Client: How does a small protein grip a helical surface where alanines and branched hydrophobic side chains lie among charged ones? It has to cover the greasy parts without burying an unpaired charge. My target is a histidine kinase from Cyanobacteriota, possibly just one domain of it.

Target sequence: MSTTVDNFTKKLHDNLEAVEDRVKSLRDSLQSVPKKTQEEIQSKLDEAKATLNSKKHEFDEYRAKLKTQFEEKESELKSDVEEWKSSRKVKKLEHRAEKAEDYATTAIALSIATIEEAEEATLTAIAARLDAETASKT

Starting minibinder: MDEYAEEFIFYADLIEDMADDLIEIIAELRKRRKNIKGDEDIDRAIDILDELLDVLKRFKEVVDAYAEARKKADQ

Modelled complex:
């Protein structure tokens, strides 16, 4: 139990740092757009598309799972108030902890997927505008 | 423990909402077809990314607090 929780917590923290790095990289990319070539922007877009495509099914499943888990979590909280007094309190708390960890894992995975979608959409928009600017000068 | 799950959901929803706002600004960028240098929609996208960095920092703090609470529960 403790080792499993430590692994999930470490993974959650590491994933959030990875997302933070991606967001910072995207912000820096947007700030440098006037200085970047069309080839540099296209290269970053190709990477973002590949990442997004590889996670598309995973993302869709996480969104569906998170929605279901949120509804169950809210209902479970309301129904559990009186059982903390019973001899099964420890088992109930362990079950709630396992659900909370699974919920947190799913929520963070959805957050990562959402940031990857935003990155792809941002780079797509920038590439399209650079193409349009090039076309208007021709 | 359950309050941590609720905080995780809250921050994940907030991150998703902010990413959706970013996508919406980018759709406006494509629609207007203005010169990209000095474009105010890019500046607004940068502002959203700065807010998102702050949200991610707070989310990491919640994860760290959860890890400490789990350690104490295991003792």
């Amino acid at each position: 139990m403790s080792t499993t929780v430590d692994n999930f917590t470490k993974k959650l923290h590491d994933n959030l740092e990875a997302v933070e790095d991606r967001v910072k990289s995207l912000r820096d990319s947007l700030q440098s757009v006037p200085k970047k070539t069309q080839e540099e922007i296209q290269s970053k877009l190709d990477e973002a598309k590949a990442t997004l495509n590889s996670k598309k099914h995973e993302f869709d499943e996480y969104r569906a799972k998170l929605k279901t888990q949120f509804e169950e979590k809210e209902s479970e909280l309301k129904s559990d108030v009186e059982e903390w007094k019973s001899s099964r309190k420890v088992k109930k708390l362990e079950h709630r902890a396992e659900k909370a960890e699974d919920y947190a894992t799913t929520a963070i995975a959805l957050s990562i997927a959402t940031i990857e979608e935003a990155e792809e959409a941002t780079l797509t928009a920038i590439a399209a505008r650079l193409d349009a600017e090039t076309a208007s000068k021709t | 423990m359950d309050e941590y799950a609720e905080e995780f959901i809250f921050y994940a929803d907030l991150i998703e909402d902010m990413a959706d706002d970013l996508i919406e600004i980018i759709a406006e960028l494509r629609k207007r077809r203005k010169n990209i240098k000095g474009d105010e929609d890019i500046d607004r996208a940068i502002d959203i990314l700065d807010e998102l960095l702050d949200v991610l920092k707070r989310f990491k703090e919640v994860v760290d607090a959860y890890a400490e609470a789990r350690k104490k529960a295991d003792q």

Consultant: Every structure and binding outcome here is a computational prediction, with nothing measured. The binder has two helices joined by a loop. The first follows the target from Arg96 to Arg129, while the second mainly covers target Val5 to Gln31. Each variant makes substitutions in the best binder so far, which we call the template.

Client: What happens with Ala12→Val and Lys60→Glu?

Consultant: Predicted affinity falls. In the template, binder Ala12 grazes target Ala107 and Ser111, while binder Lys60 lies against target His13 and Leu16 and forms a salt bridge with Glu20. Glutamate could turn that attraction into repulsion, but the variant has no reliable placement, and neither substitution is isolated.

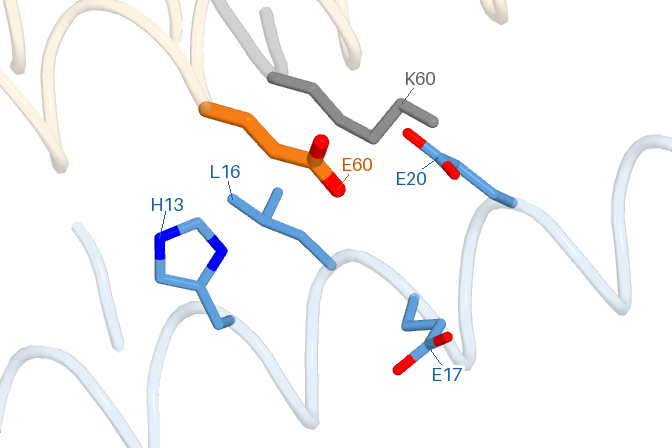
Lys60→Glu near target His13, Leu16 and Glu20, with the old side chain gray, the new one orange and target residues blue. Only one of the repeated predictions is pictured each time, with dashes for its possible hydrogen bonds; only those that persist from model to model count as bonds in the text.

Client: And Ile36→Tyr with Asp39→Tyr?

Consultant: This pair is predicted to diminish binding. Binder Ile36, in the loop, nestles against target Val33, Ile126 and Arg129, and binder Asp39 pairs with that arginine. Two bulky rings may fit poorly while also removing the charge pairing, though the variant's position is uncertain.

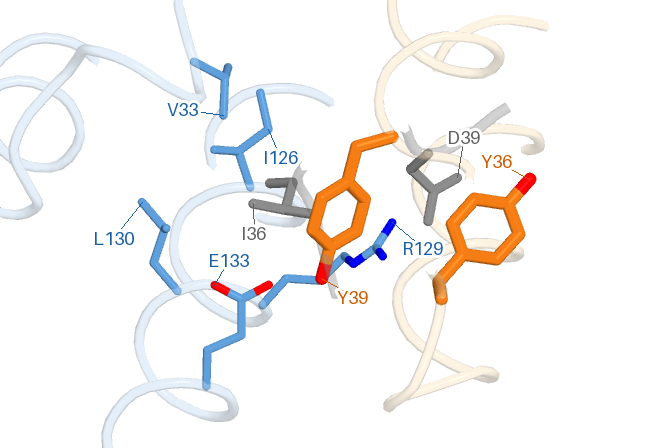
Ile36→Tyr and Asp39→Tyr overlaid on the template pose, near target Val33, Ile126 and Arg129.

Client: What about Ala12→Met and Ile26→Thr?

Consultant: Predicted affinity falls, and no clear binding mode emerges. In the template, binder Ile26 covers target Ala121 and Thr122. Threonine keeps the branching but is smaller and more polar, so it may cover them less well. The longer side chain at binder position 12 could also contribute.

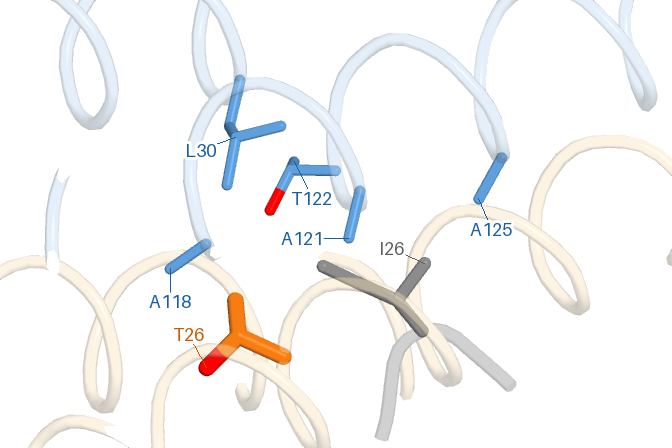
Ile26→Thr overlaid on the template pose, near target Ala121 and Thr122.

Client: How do Asp2→Ser and Ile26→Asn fare?

Consultant: They are predicted to diminish binding. Serine lacks the charge for binder Asp2's salt bridge with target Arg96, and asparagine brings an amide to the largely nonpolar contact with target Ala121 and Thr122. Either could matter, and there is no dependable structure to consult.

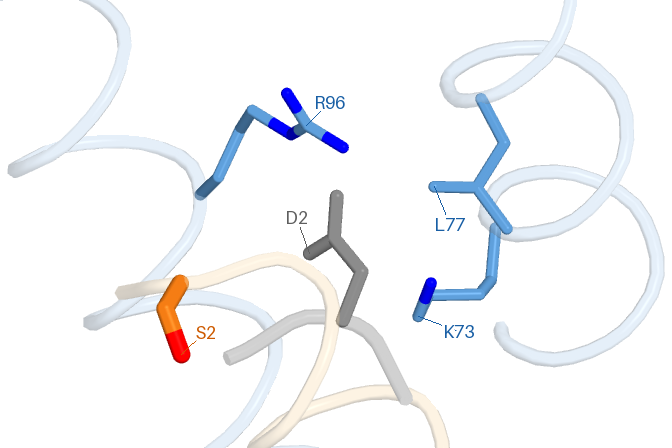
Asp2→Ser overlaid on the template pose, near target Lys73, Leu77 and Arg96.

Client: What do Ile9→Met and Phe59→Leu do?

Consultant: Predicted affinity is about unchanged, so the template stays. The binder sits differently: its Ile9 rests on target Tyr103, but Met9 finds no steady partner. Binder position 59 moves from target Leu16 and Ile108 to Ala104, Ala107 and Ile108, perhaps exchanging one hydrophobic fit for a comparable one.

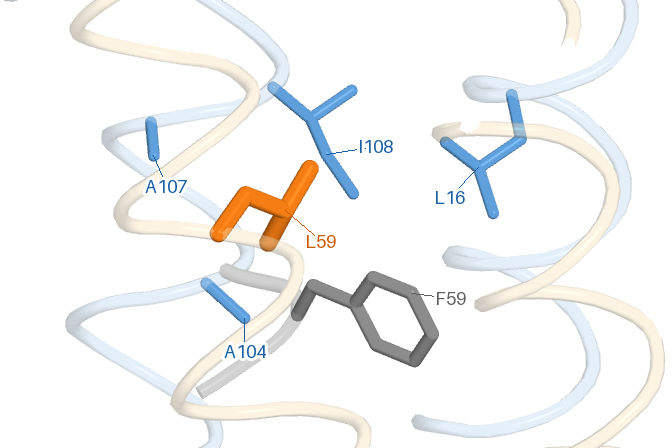
Phe59→Leu near target Leu16, Ala104, Ala107 and Ile108, with the old binder overlaid on the new pose.

Client: And Ala12→Met with Lys37→Gln?

Consultant: Predicted affinity falls, with no settled pose. Methionine may crowd target Ala107 and Ser111, which alanine only brushes, and glutamine may alter the contact between binder Lys37 and target Pro34. Both Met12 variants do poorly, which is suggestive, but each carries another substitution.

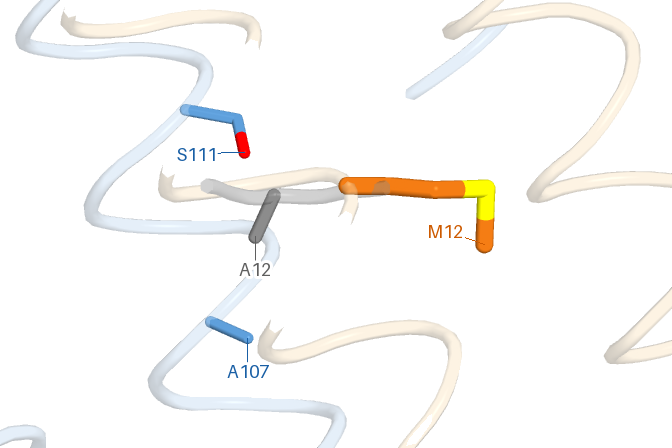
Ala12→Met overlaid on the template pose, near target Ala107 and Ser111.

Client: Suppose Ile9→Met comes with Ala12→Val?

Consultant: That combination is predicted to diminish binding. It puts a flexible chain in place of the isoleucine against target Tyr103 and adds bulk near target Ala107 and Ser111. Binder Met9 is tolerated alongside Leu59, so context seems to matter, but without a trustworthy pose the cause stays open.

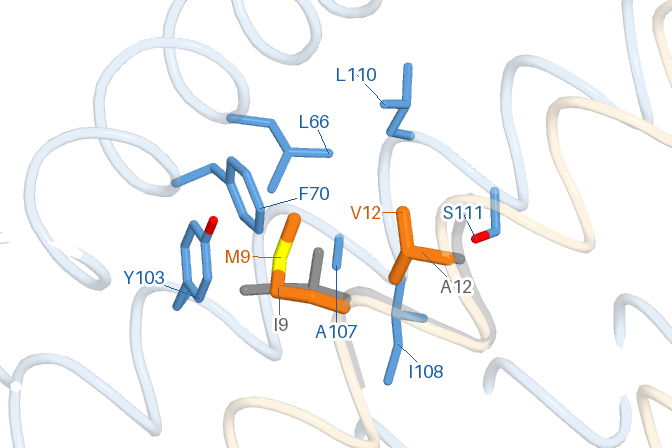
Ile9→Met and Ala12→Val overlaid on the template pose, near target Tyr103, Ala107 and Ser111.

Client: What about Ala12→Val with Glu16→Asn?

Consultant: Predicted affinity holds roughly level, and neither substitution is kept. Binder Val12 settles against target Ala104 and Ala107, while position 16 trades a faint contact with target Leu110 for faint ones with Ala107 and Ser111. Binder Ile23 loses target Ala118, and binder Lys34 loses its backbone hydrogen bond to target Arg129. Valine can therefore fit, with its gains perhaps offset elsewhere.

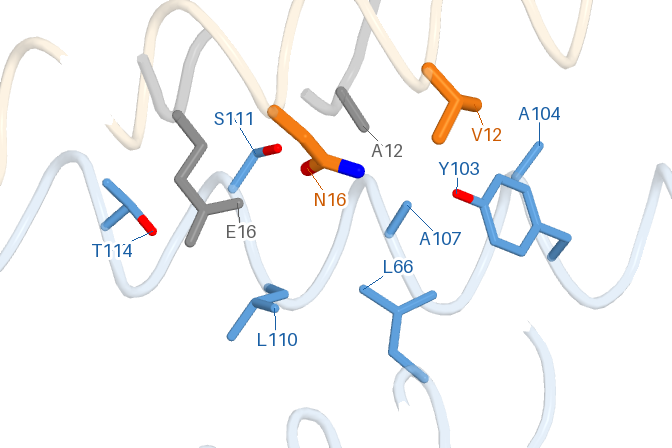
Ala12→Val and Glu16→Asn near target Ala104, Ala107, Leu110 and Ser111.

Client: In the second helix, what about Ala45→Gly and Arg70→Gln?

Consultant: Predicted affinity falls, and the binder cannot be placed with confidence. Its Ala45 hardly reaches target Leu30, so glycine might act by loosening the helix. Glutamine also shortens the side chain that lies against target Val5.

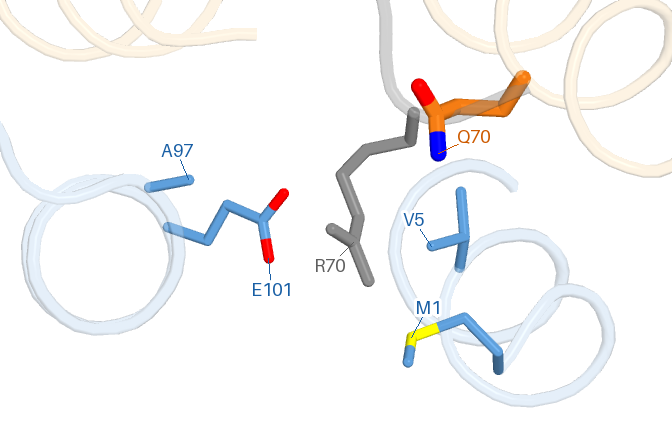
Arg70→Gln near target Met1, Val5, Ala97 and Glu101.

Client: How do Ile26→Val and Ala67→Val compare?

Consultant: Predicted affinity hardly moves, and the template is retained. Binder Val26 keeps target Ala121 but gives up Thr122, and binder Val67 rests on target Thr9 as alanine does. The hydrogen bond from binder Asp64 to target His13 disappears. Valine is similar to threonine in shape, so its better showing hints that position 26 needs to stay nonpolar, although the accompanying substitutions differ.

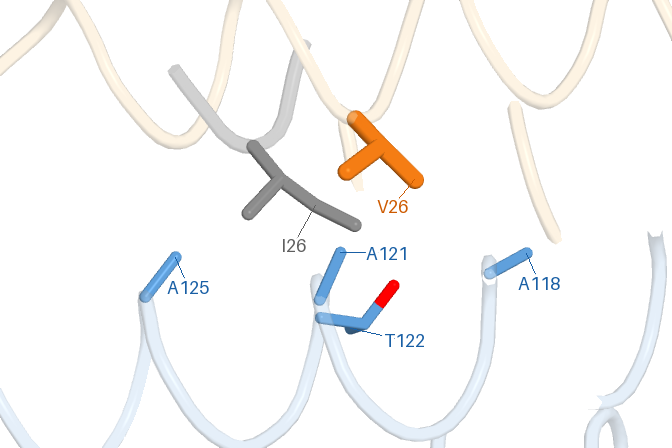
Ile26→Val near target Ala118, Ala121 and Thr122.

Client: And Phe8→Tyr with Glu16→Gln?

Consultant: Together they are predicted to diminish binding. The ring against target Ala104 gains a hydroxyl, and the side chain skimming target Leu110 loses its charge. No reliable pose results, and those original contacts do not explain why.

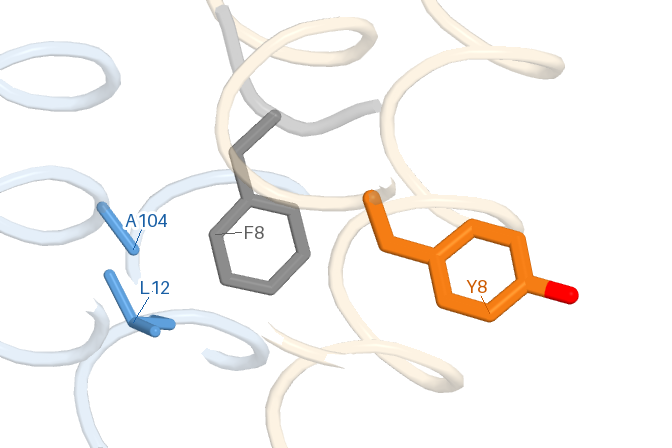
Phe8→Tyr overlaid on the template pose, near target Leu12 and Ala104.

Client: What follows from Ile9→Asn and Leu52→Val?

Consultant: Predicted affinity falls, leaving the binder's placement in doubt. Binder Ile9 lies on target Tyr103, and binder Leu52, in the second helix, spans target Val23 and Ile115. A polar amide and a shorter branch would each offer less hydrophobic surface, which may loosen the hold of both helices.

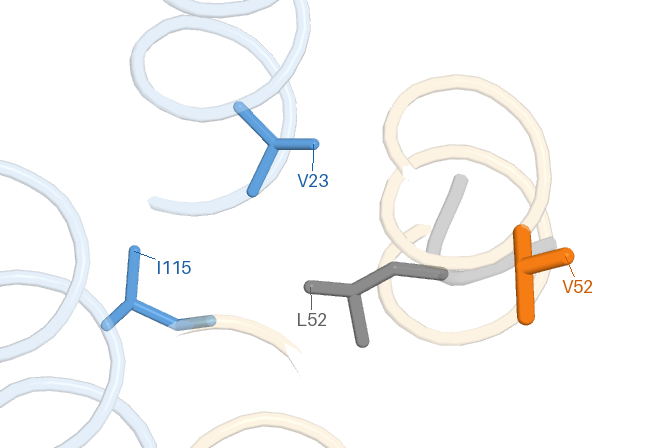
Leu52→Val overlaid on the template pose, near target Val23 and Ile115.

Client: And Ala45→Leu with Tyr66→Leu?

Consultant: The two leucines are predicted to diminish binding, with no well-defined complex. Leucine cannot make binder Tyr66's hydrogen bond to target Glu101, and it may be an awkward fit where binder Ala45 just skims target Leu30. Their separate effects are unknown.

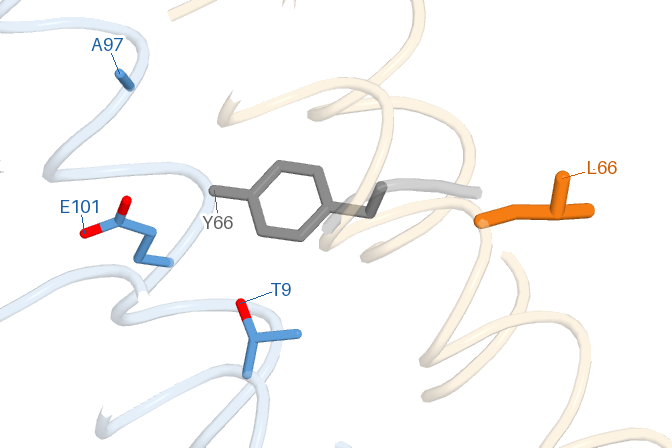
Tyr66→Leu overlaid on the template pose, near target Thr9, Ala97 and Glu101.

Client: What about Phe8→Tyr with Lys37→Gly?

Consultant: Predicted affinity rises sharply, and this variant becomes the template. The pose shifts, taking the ring at binder position 8 from target Ala104 to Ala97. In the loop, binder Lys37's contact with target Pro34 gives way to a backbone hydrogen bond between Gly37 and target Arg129.

Along the first helix, binder Ile9 moves from target Tyr103 to Leu93, binder Ala12 settles on target Ala97, and binder Asp13 gains a salt bridge with target Arg96. Binder Ala19 and Ile23 leave target Thr114 and Ala118. Glycine's flexibility may let that helix slide into a better alignment. Since Tyr8 does poorly alongside Gln16, tyrosine is no guarantee, and the credit belongs to the pair.

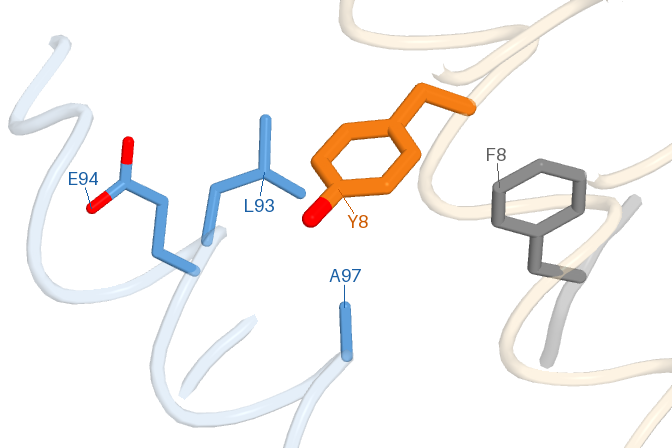
Phe8→Tyr near target Leu93, Glu94 and Ala97, with the old binder overlaid on the new pose.

Client: On that template, what do Ile26→Asn and Arg33→Ser do?

Consultant: They are predicted to diminish binding greatly, and no convincing pose remains. In the shifted template, binder Ile26 covers target Leu110, Ser111 and Thr114, while binder Arg33 lies along target Glu117, Ala118 and Ala121. Asn26 now accompanies a loss in both templates, so burying its amide is a plausible cause, though the shorter side chain at position 33 cannot be excluded.

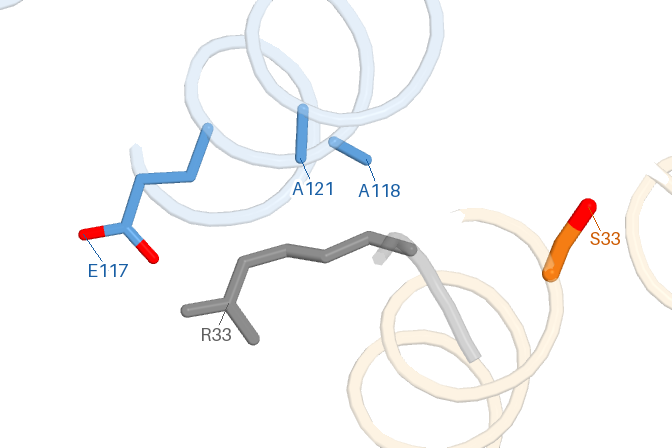
Arg33→Ser overlaid on the template pose, near target Glu117, Ala118 and Ala121.

Client: And Arg33→Ser with Phe59→Trp?

Consultant: This pair is predicted to boost binding, and both substitutions join the template. Of arginine's three partners, binder Ser33 keeps only target Ala118. Binder Trp59 merely grazes target Leu16, where phenylalanine sits against both Leu16 and Ile108. Those local contacts do not explain the gain.

Elsewhere, binder Glu7 and Tyr8 reach target Met1, and binder Ile9 reaches target Lys85. In exchange, binder Glu16 loses a salt bridge with target Lys73, binder Ile26 leaves target Leu110, and binder Gly37 loses its hydrogen bond. The benefit may lie in that overall readjustment. Serine is evidently acceptable here, which points further toward Asn26 as the previous variant's problem.

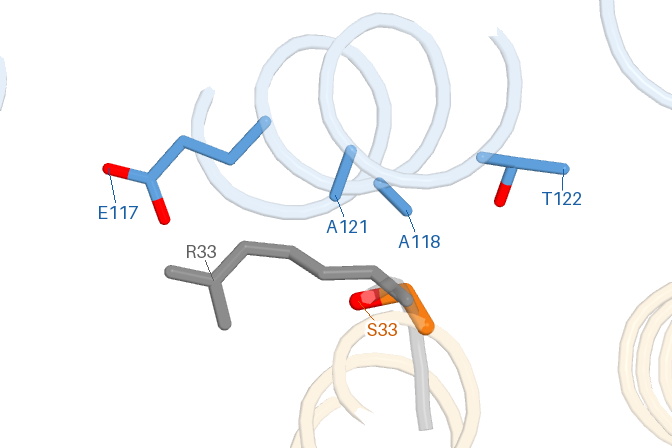
Arg33→Ser near target Glu117, Ala118, Ala121 and Thr122.

Client: How do Tyr11→Arg and Leu29→Asp fare?

Consultant: Predicted affinity falls steeply. Binder Tyr11 fits against target Val5, Ala97 and Glu101 and hydrogen-bonds to that glutamate. Arginine keeps only Val5, forming no salt bridge despite the opposite charge nearby. Binder Leu29 covers target Ile115 and Ala118, whereas aspartate meets Thr114 instead. Binder Ile15 gains target Phe8, but binder Glu7 and Tyr8 lose target Met1. Removing a well-seated ring and bringing a charge to a hydrophobic patch could both be costly.

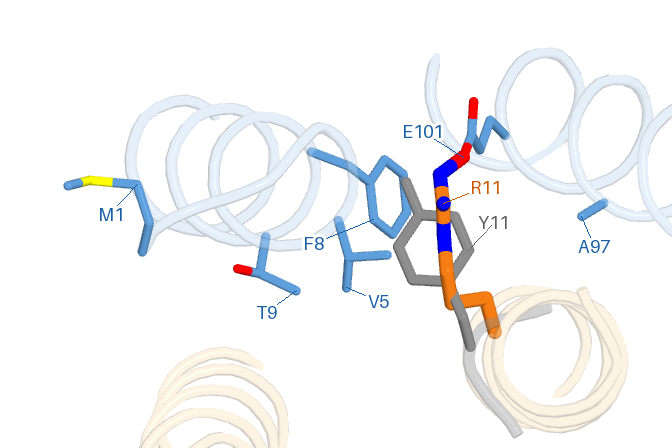
Tyr11→Arg near target Val5, Ala97 and Glu101.

Client: What about Arg30→Met and Ile42→Leu?

Consultant: Predicted affinity stays much the same, so neither is carried forward. Binder Arg30 rests on target Thr114 and pairs with Glu117, but also sits near the positive target Arg63. Methionine touches Thr114 and Glu117 while removing both attraction and repulsion, which may cancel. Binder Leu42 keeps isoleucine's contact with target Ile126 and adds Leu30, while binder Ile46 loses target Arg27.

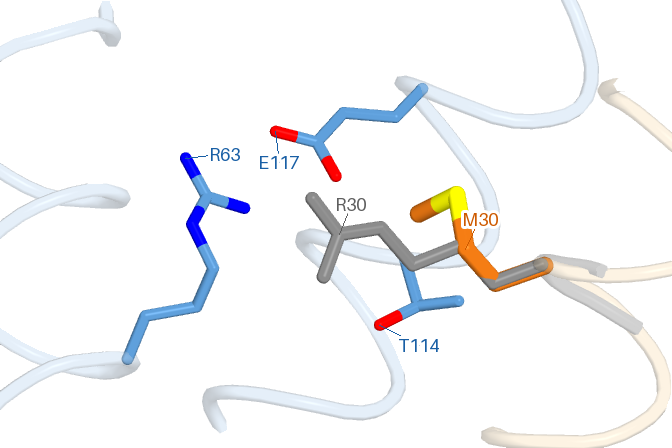
Arg30→Met near target Arg63, Thr114 and Glu117.

Client: Which design comes out best overall?

Consultant: It is the one carrying Phe8→Tyr, Arg33→Ser, Lys37→Gly and Phe59→Trp. Its predicted affinity is far above that of the starting binder, and its interface is modelled with confidence.

Final minibinder: MDEYAEEYIFYADLIEDMADDLIEIIAELRKRSKNIGGDEDIDRAIDILDELLDVLKRWKEVVDAYAEARKKADQ

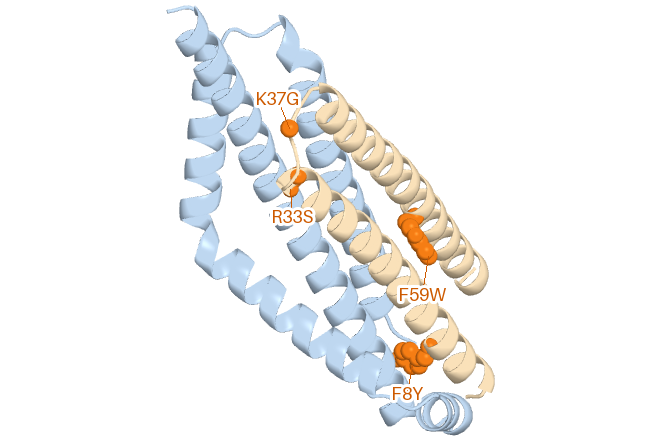
The final complex, with the target pale blue, the binder pale orange and the side chains that differ from the start as orange spheres.

Client: So what does this target want from a binder?

Consultant: The predictions favor two hydrophobic helical faces edged with matched polar groups. On the first helix, binder Tyr8 and Tyr11 combine ring packing with hydrogen bonds to target Glu94 and Glu101. Small Ala12 and Ala19 and larger nonpolar Ile15, Met18, Ile23, Ile26 and Leu29 on the binder follow the target's alanine-rich stripe from Ala97 to Ala118. Beside them, binder Asp13 and Glu16 pair with target Arg96, and binder Asp20 with target Lys73.

On the second helix, they favor aliphatic side chains at binder positions 46, 49, 52, 53, 56 and 63, covering the target from Thr9 to Gln31. Binder Asp39, Asp50 and Lys60 supply opposite charges for target Arg129, Arg27 and Glu20, respectively. In the binder, Gly37 with Tyr8, and Ser33 with Trp59, are favored as pairs.

The predictions disfavor variants with polar residues at binder position 26, charges at 11 and 29, methionine at 12, or a reversed charge at 60. Each of those warnings comes from paired substitutions, and each is worth rechecking when the pose shifts, because the same binder position can then face a different part of the target.